# Shaping a minibinder against a DUF4160 protein

The target is a bacterial DUF4160 domain-containing protein.

Target sequence: MPTLRIDGYKFRFYSSDQLEPQHVHVLRDKNVAKIWLRPVSVQYNRGYRSEELNAILRLTRENQAVLLEAWYGYFSK

Starting binder: MNIYEMVVFRLFSHYGISDEKGRDAAAEIMRDVNAALANGDSKEDHFIIIVQGFRRFHILNGMTPPSDKELWDLVEKFYDEFKAMQ

Modelled complex:
């Protein structure tokens, strides 16, 4: 399962994800968010407060190209 | 049978899925859970594997999957129930 670690967050893809639109799960401590990548928006949030979720969205947008590259590299093989 | 495998069985049973396609999907999810367990992945990683695998089963078979929220709530509930029995 490909993982990128950015600013203390784990951005991770799972093998079962490929049939849904491009997205990433963002994990830290016991919190999880499912973030669409085209365009960047929250699908699901478990535990992140609004301020932190907004920071996660900013971070995701800043790294969108590398996250999409990782997605296509993982699921095209 | 580890706790995550028990949660997978419980989730399929909750939705009344017992046909051959469902059994095959459950086995696939359990294989992924066991690989994550061997890798030392977190509880949250396992929950995602189960939720996404269950949603994938529905999508692959032309069915509308339950929402992420509904599935996460159930997976967490079943995990907590089994954990309390240990």
């Amino acid at each position: 399962m490909p993982t990128l670690r950015i600013d203390g967050y784990k951005f991770r893809f799972y093998s079962s994800d490929q049939l849904e639109p491009q997205h990433v799960h963002v994990l830290r401590d016991k919190n999880v968010a499912k973030i669409w990548l085209r365009p960047v928006s929250v699908q699901y949030n478990r535990g992140y407060r609004s301020e932190e979720l907004n920071a996660i969205l900013r971070l995701t947008r800043e790294n969108q190209a590398v996250l999409l590259e990782a997605w296509y590299g993982y699921f095209s093989k | 049978m580890n706790i995550y495998e028990m949660v997978v069985f419980r989730l399929f049973s909750h939705y009344g899925i017992s046909d051959e396609k469902g059994r095959d999907a459950a086995a696939e999810i359990m294989r992924d859970v066991n690989a994550a367990l061997a890798n030392g992945d977190s509880k949250e990683d396992h929950f995602i594997i189960i939720v996404q695998g269950f949603r994938r089963f529905h999508i692959l078979n032309g069915m509308t999957p339950p929402s992420d929220k509904e599935l996460w709530d159930l997976v967490e509930k079943f995990y907590d129930e089994f954990k309390a029995m240990q």

All structures and effects here are computed predictions about the binding interface, not measurements.

## Round 1

What happens with lysine in place of Asp68 and glutamine in place of Trp72, on the binder's fourth helix? The pair is predicted to destabilize the complex greatly, leaving no reliable binding pose. Asp68 forms a salt bridge with target Lys34, which lysine would probably repel, and glutamine offers less nonpolar surface than Trp72 lays against target Val32, Tyr44 and Arg46. The start remains the running best.

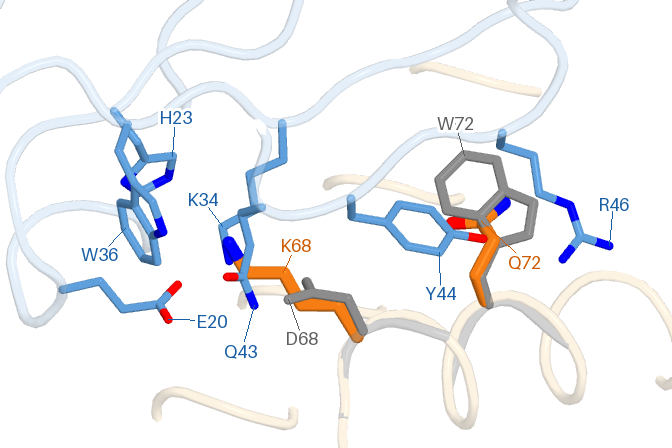
Lysine at 68 and glutamine at 72, overlaid on the earlier pose near target Lys34, Tyr44 and Arg46, with old side chains gray, new ones orange and target residues blue. Here and below, any dashes link polar atoms that lie close in one sampled model; the description keeps to bonds found in a majority of the models.

## Round 2

How does the binder's third helix take aspartate in place of Glu44 and asparagine in place of Asp45? The predicted effect is strongly negative. The shorter Asp44 loses Glu44's contact with target Val32. Asn45 hydrogen-bonds to target Arg12 and Tyr14 but, being neutral, gives up the salt bridges to Lys10 and Arg12. Both replacements are dropped.

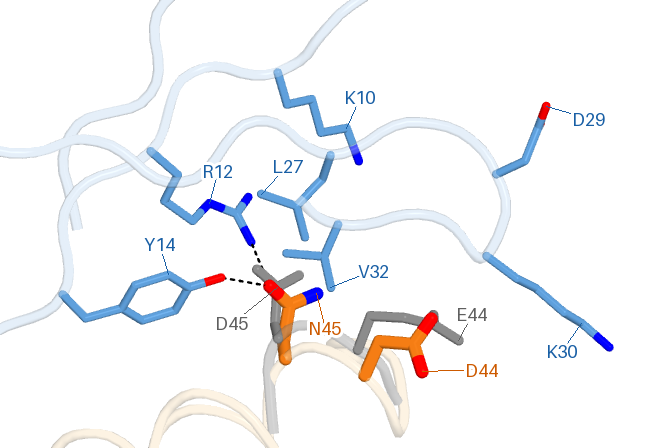
Aspartate at 44 and asparagine at 45, near target Lys10, Arg12, Tyr14 and Val32.

## Round 3

What about threonine in place of Asp68 and phenylalanine in place of Lys69, on the binder's fourth helix? The modelled interaction gets much weaker. Thr68 keeps the hydrogen bond to target Gln43 but loses Lys34, while Phe69 rests against target Tyr44 as lysine did. A salt bridge is apparently surrendered for little in return, and the start stands.

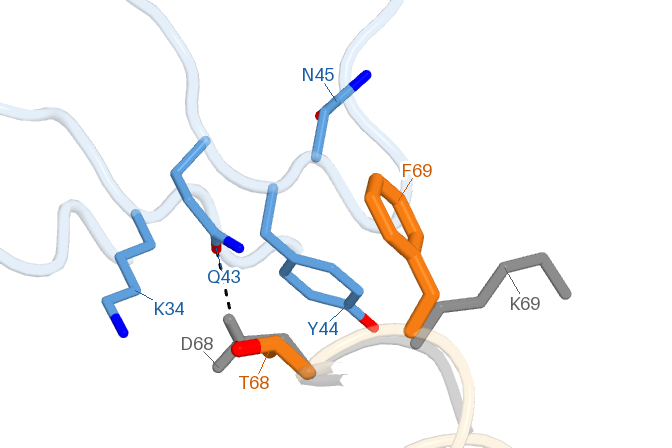
Threonine at 68 and phenylalanine at 69, beside target Lys34, Gln43 and Tyr44.

## Round 4

What comes of arginine in place of Ala26 on the binder's second helix, with glutamate in place of Leu60 on its third? Together they are predicted to stabilize the complex. Position 26 makes no lasting target contact before or after, and Glu60 leans on target Leu19 just as leucine did, so the contacts leave the gain unexplained. This becomes the running best.

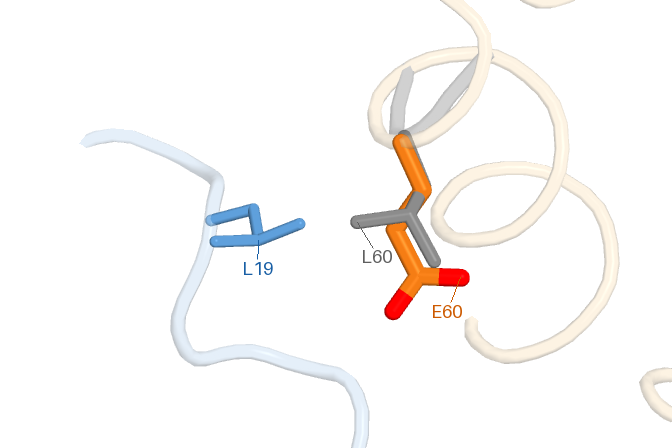
Glutamate at 60, next to target Leu19.

## Round 5

Suppose the binder has glutamate in place of Asp45 on the third helix and glutamate in place of Trp72 on the fourth: what follows? The predicted effect is severely negative, with no dependable pose. Glu45 retains the charge, but its length may misalign the bonds to target Lys10, Arg12 and Tyr14. Glu72 seems poorly suited to the nonpolar parts of target Val32 and Tyr44. Neither is kept.

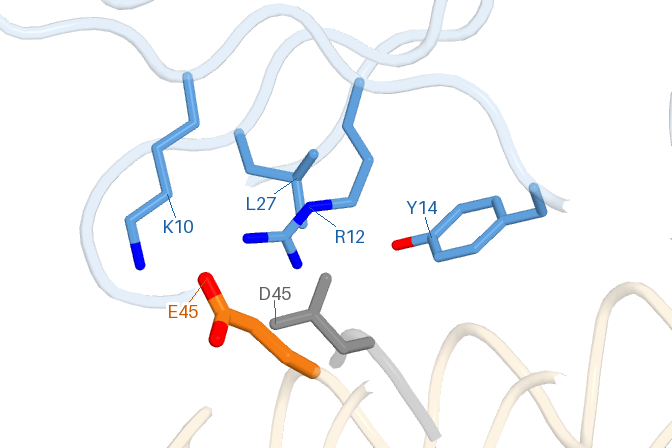
Glutamate at 45, among target Lys10, Arg12, Tyr14 and Leu27.

## Round 6

How do threonine in place of Gly53 and valine in place of Glu60 fare on the binder's third helix? They are predicted to destabilize the complex sharply and are discarded. Thr53 hydrogen-bonds to target Ser16, which glycine only grazed, but Val60 scarcely reaches target Leu19. Crowding at 53 or lost reach at 60 could outweigh the bond, and both β-branched residues are mediocre helix formers.

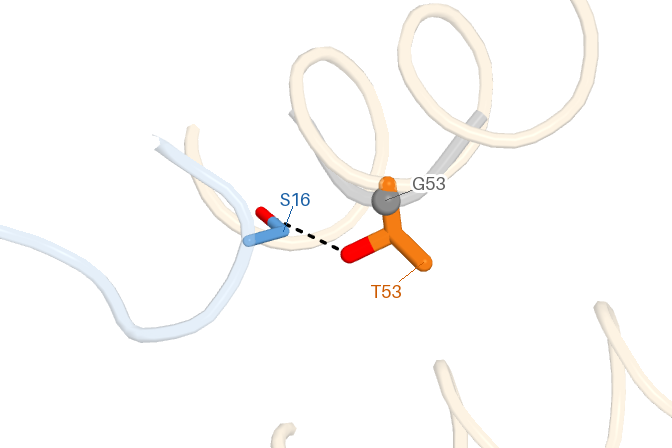
Threonine at 53, beside target Ser16.

## Round 7

What do tyrosine in place of Asp68 and methionine in place of Trp72 do on the binder's fourth helix? The modelled interaction gets stronger, and both enter the running best. Tyr68 gives up the salt bridge to target Lys34, but lies against His25, Lys34 and Tyr44 and hydrogen-bonds to His25. Met72 holds only target Tyr44, letting go of Val32 and Arg46. The new ring's contacts may compensate, though the credit cannot be divided.

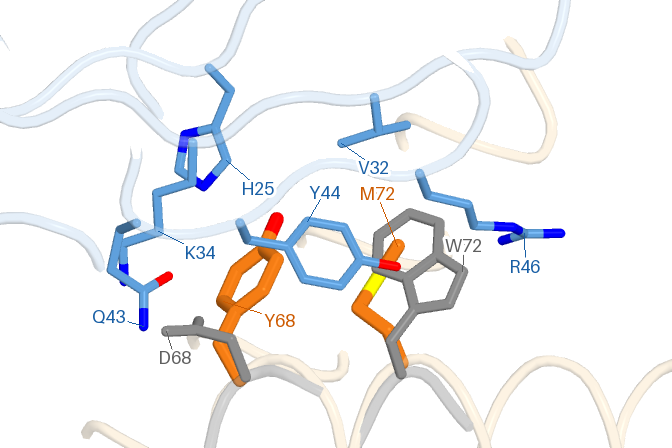
Tyrosine at 68 and methionine at 72, with target His25, Lys34, Tyr44 and Arg46.

## Round 8

What is the effect of asparagine in place of Asp41, in a binder loop, and leucine in place of Ile48, on the third helix? It is predicted to be strongly negative, and the binder finds no convincing pose. Asparagine cannot sustain Asp41's salt bridge to target Arg12. Ile48 nestles among target Tyr14, His25, Leu27 and Val32, where leucine's different branching may fit less well. The running best is unchanged.

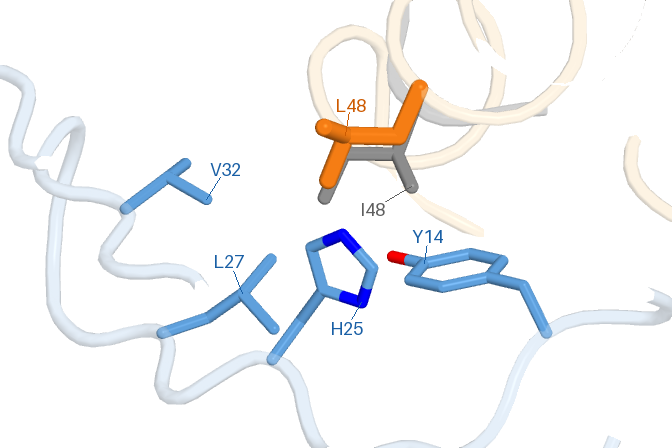
Leucine at 48, near target Tyr14, His25, Leu27 and Val32.

## Round 9

And with glutamate in place of Asp41 in that binder loop, plus isoleucine in place of Arg55 on the third helix? The modelled interaction weakens drastically, leaving the pose uncertain. Isoleucine cannot reproduce Arg55's salt bridge to target Glu20, although it removes a positive charge near target Lys34. The longer Glu41 might also meet target Arg12 awkwardly. Both are set aside.

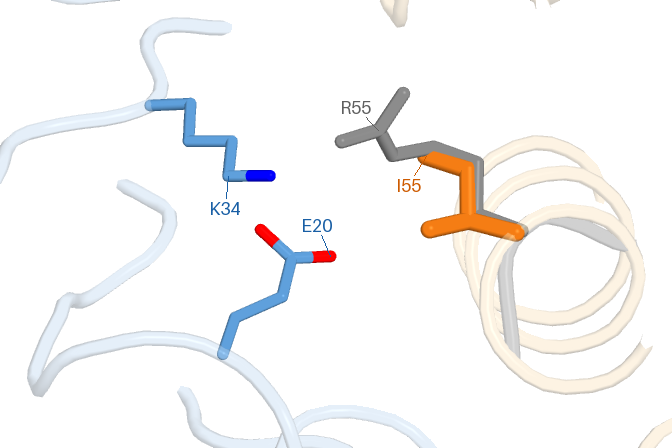
Isoleucine at 55, overlaid on the earlier pose near target Glu20 and Lys34.

## Round 10

What results from aspartate in place of Tyr68 and glutamate in place of Lys69 on the binder's fourth helix? The predicted effect is positive, giving a new running best. Asp68 loses target His25 and sits near the like-charged Glu20, but recovers the Lys34 salt bridge and Gln43 hydrogen bond. Glu69 stays against target Tyr44, while binder Met72 and Asp73 now engage target Arg46. A more acidic helix plausibly suits this basic patch.

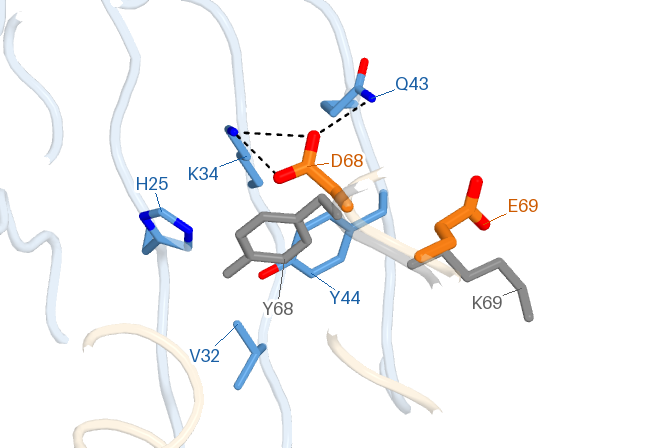
Aspartate at 68 and glutamate at 69, by target His25, Lys34, Gln43 and Tyr44.

## Round 11

How does the binder's third helix respond to threonine in place of Arg55 and aspartate in place of Glu60? The pair is predicted to destabilize the complex heavily and is not retained. Thr55 merely brushes target Glu20, without the salt bridge, and Asp60 falls away from target Leu19. Both side chains appear too short for their partners.

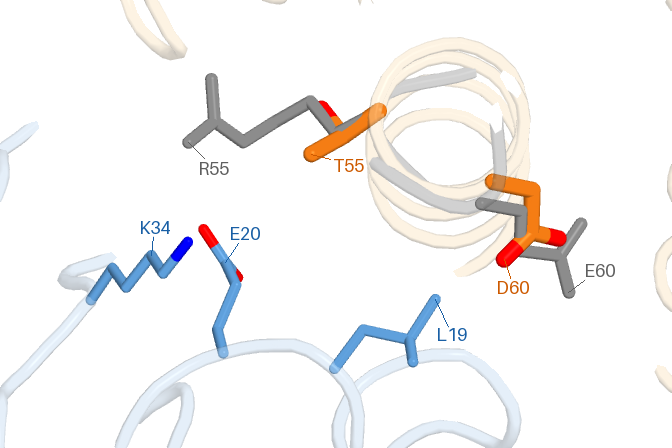
Threonine at 55 and aspartate at 60, with target Leu19, Glu20 and Lys34.

## Round 12

What about tyrosine in place of Asp32 on the binder's second helix and valine in place of Ile59 on its third? The modelled interaction gets weaker, so the running best holds. Tyr32 exchanges a hydrogen bond to target Ser15 for simple contact. Val59 still meets target Leu19, but binder Glu60 no longer does, and binder Gln52 loses a hydrogen bond to target His23. These small losses may add up.

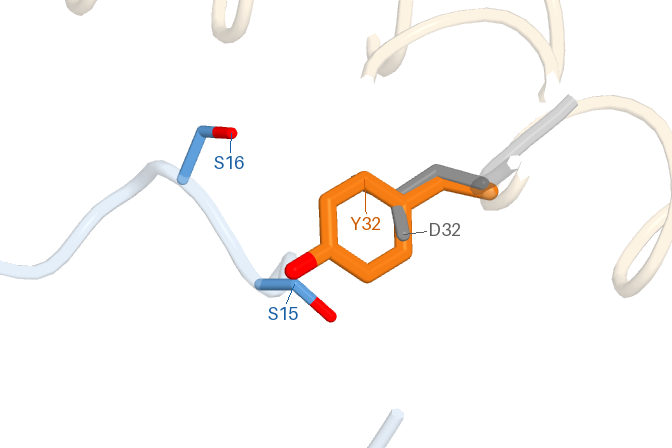
Tyrosine at 32, near target Ser15 and Ser16.

## Round 13

Where do aspartate in place of Glu69 and lysine in place of Met72 take the binder's fourth helix? The predicted effect is strongly negative, and neither goes forward. Asp69 gains a salt bridge to target Arg46, but both positions lose target Tyr44, and Lys72 brings a positive charge beside Arg46. The uncovered ring and the repulsion probably outweigh the new bridge.

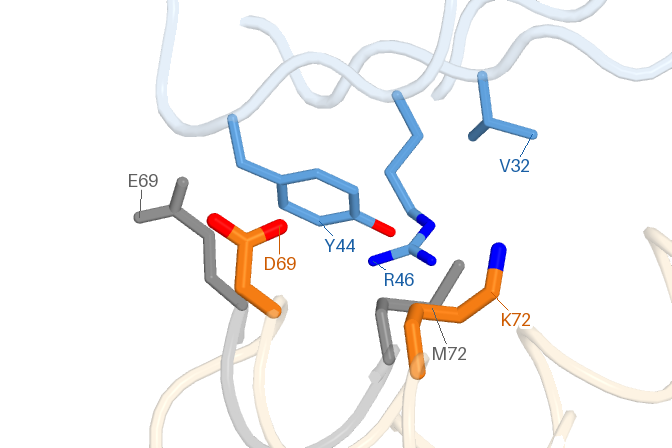
Aspartate at 69 and lysine at 72, facing target Val32, Tyr44 and Arg46.

## Round 14

What follows from lysine in place of Glu44 and alanine in place of Arg56 on the binder's third helix? The modelled interaction becomes far weaker. Lys44 keeps target Val32, adds Leu27 and hydrogen-bonds to the backbone of Lys30, yet approaches the like-charged Arg46. Ala56 hardly reaches target Ser16, where arginine rested, and binder Ile59 slips off target Leu19. Repulsion and lost contact may both contribute, and the pair is dropped.

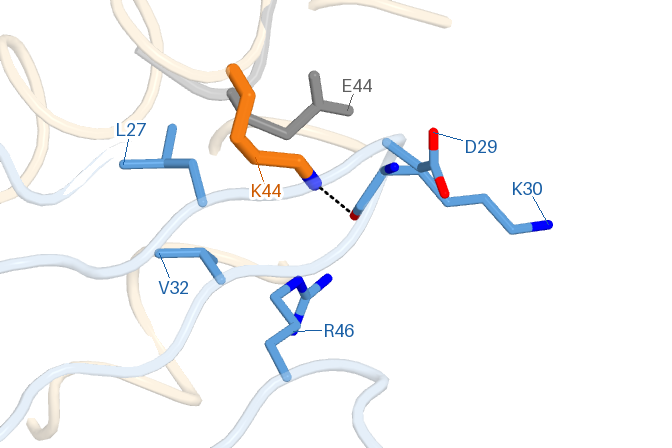
Lysine at 44, among target Leu27, Lys30, Val32 and Arg46.

## Round 15

How does leucine in place of Ile48 on the binder's third helix fare alongside leucine in place of Glu69 on its fourth? A large destabilization of the complex is predicted. Leu48 touches the same target residues as isoleucine, and Leu69 adds target Arg46 to Tyr44. However, binder Gln52 loses hydrogen bonds to target His23 and Lys34, and binder Met72 leaves Tyr44, suggesting a disturbed fit nearby. The running best stays.

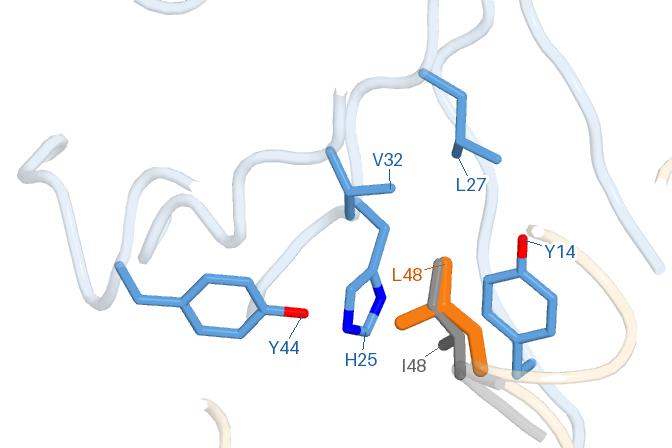
Leucine at 48, with target Tyr14, His25, Leu27 and Val32.

## Round 16

What happens on the binder's third helix with tryptophan in place of Asp45 and tryptophan in place of Ile59? The predicted effect is heavily negative, and both are discarded. Trp45 spreads across target Met1, Arg12, Tyr14, His25 and Leu27, but forfeits aspartate's salt bridges and hydrogen bond, while binder Ile48 loses target Tyr14. Trp59 simply keeps target Leu19. Broad contact seems a poor substitute for matched charges.

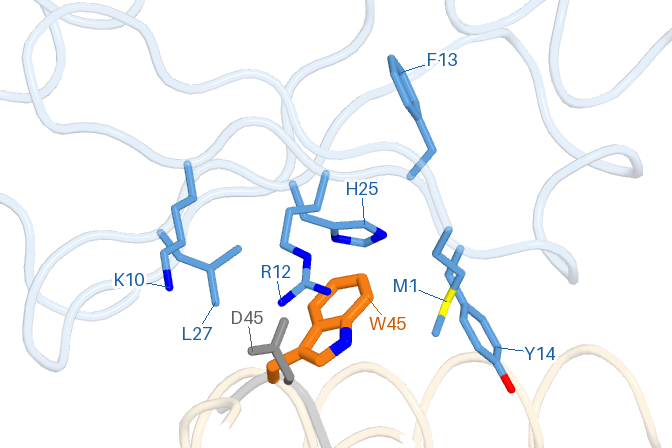
Tryptophan at 45, amid target Met1, Lys10, Arg12, Tyr14, His25 and Leu27.

## Round 17

What do glycine in place of Ser42, in a binder loop, and glutamine in place of Gly53, on the third helix, bring? The modelled interaction gets much weaker, and the running best stands. Gly42 loses serine's faint touch on target Lys10 and Leu27, while Gln53 settles against target Ser16. The contacts hardly explain so large a drop; a looser loop or crowding at 53 might.

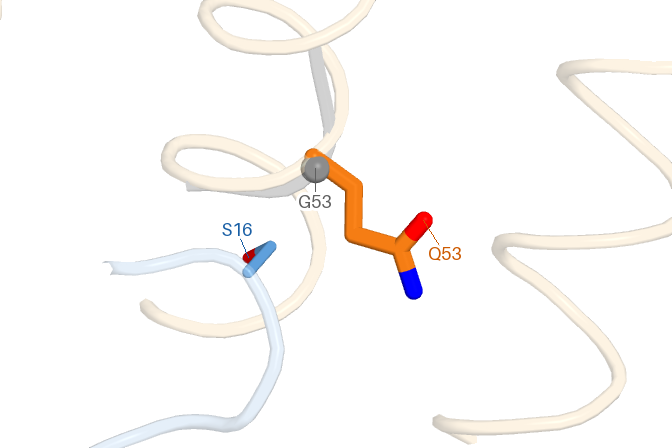
Glutamine at 53, next to target Ser16.

## Round 18

How about leucine in place of Glu44 on the binder's third helix and glutamate in place of Asp73 on its fourth? They are predicted to destabilize the complex and are not kept. Leu44 adds target Leu27 to Lys30 and Val32, but binder Ile48 loses Val32, and Glu73 forgoes aspartate's salt bridge to target Arg46. Geometry apparently matters as well as charge.

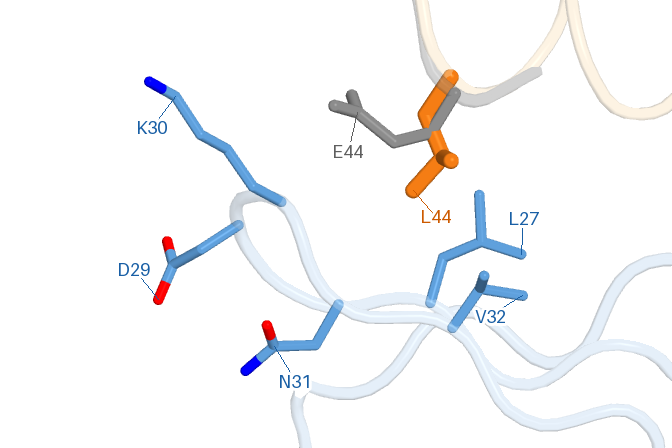
Leucine at 44, by target Leu27, Lys30 and Val32.

## Round 19

What comes of asparagine in place of Glu60 on the binder's third helix and leucine in place of Glu76 on its fourth? The predicted effect is negative. Asn60 only skims target Leu19, and Leu76 lies against target Arg46 without a salt bridge. Lost reach and lost charge pairing are both plausible causes, and neither replacement stays.

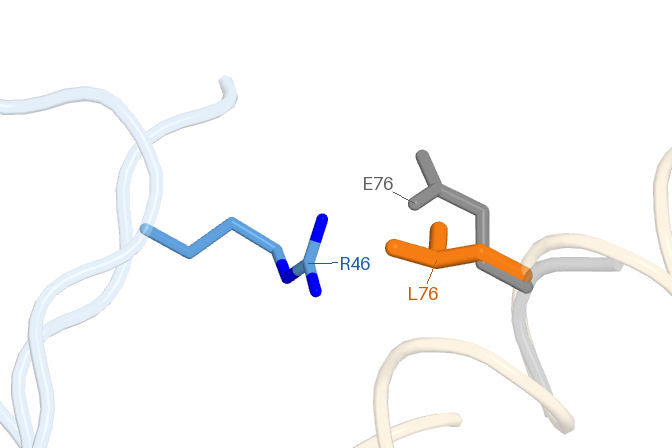
Leucine at 76, beside target Arg46.

## What this target wants

The best design overall comes from round 10. It carries Arg26, Glu60, Glu69 and Met72, and is predicted to bind far better than the start, with a confidently modelled interface.

Final binder: MNIYEMVVFRLFSHYGISDEKGRDARAEIMRDVNAALANGDSKEDHFIIIVQGFRRFHIENGMTPPSDEELMDLVEKFYDEFKAMQ

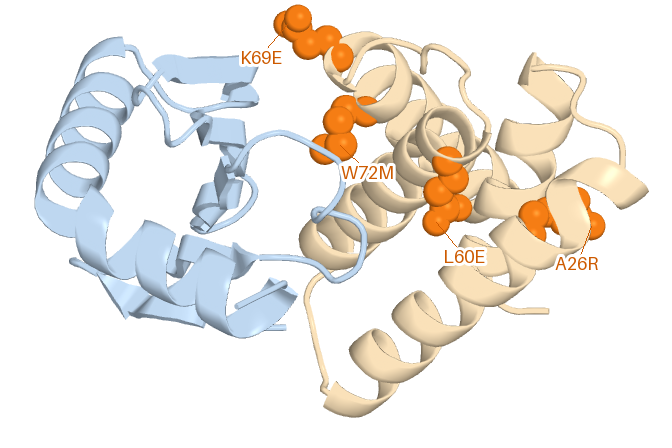
The final complex, with the target pale blue, the binder pale orange and side chains that differ from the start as orange spheres.

Because replacements came in pairs, preferences at single positions are inferences. The predictions favor acidic binder residues facing the target's basic strands: Asp41 and Asp45 at Arg12, Asp45 also at Lys10, Asp68 at Lys34, and Asp73 and Glu76 at Arg46. Tyrosine is a workable alternative at 68.

On the binder's third helix, they favor Glu44 against target Lys30 and Val32, Ile48 and Ile49 against Tyr14, and Gln52 hydrogen-bonding to Asp17, Glu20, His23 and Lys34. Binder Arg55 supplies a positive charge for target Glu20, glycine suits position 53, and Ile59 and Glu60 reach target Leu19. On the fourth helix, binder Glu69 and a nonpolar residue such as Met72 cover target Tyr44.

The predictions discourage lysine at binder positions 44, 68 and 72, polar side chains at 72, short ones at 55 and 60, and trading salt bridges for bulk alone. Even swaps between aspartate and glutamate, or from isoleucine to leucine, appear only in designs with weaker predicted binding.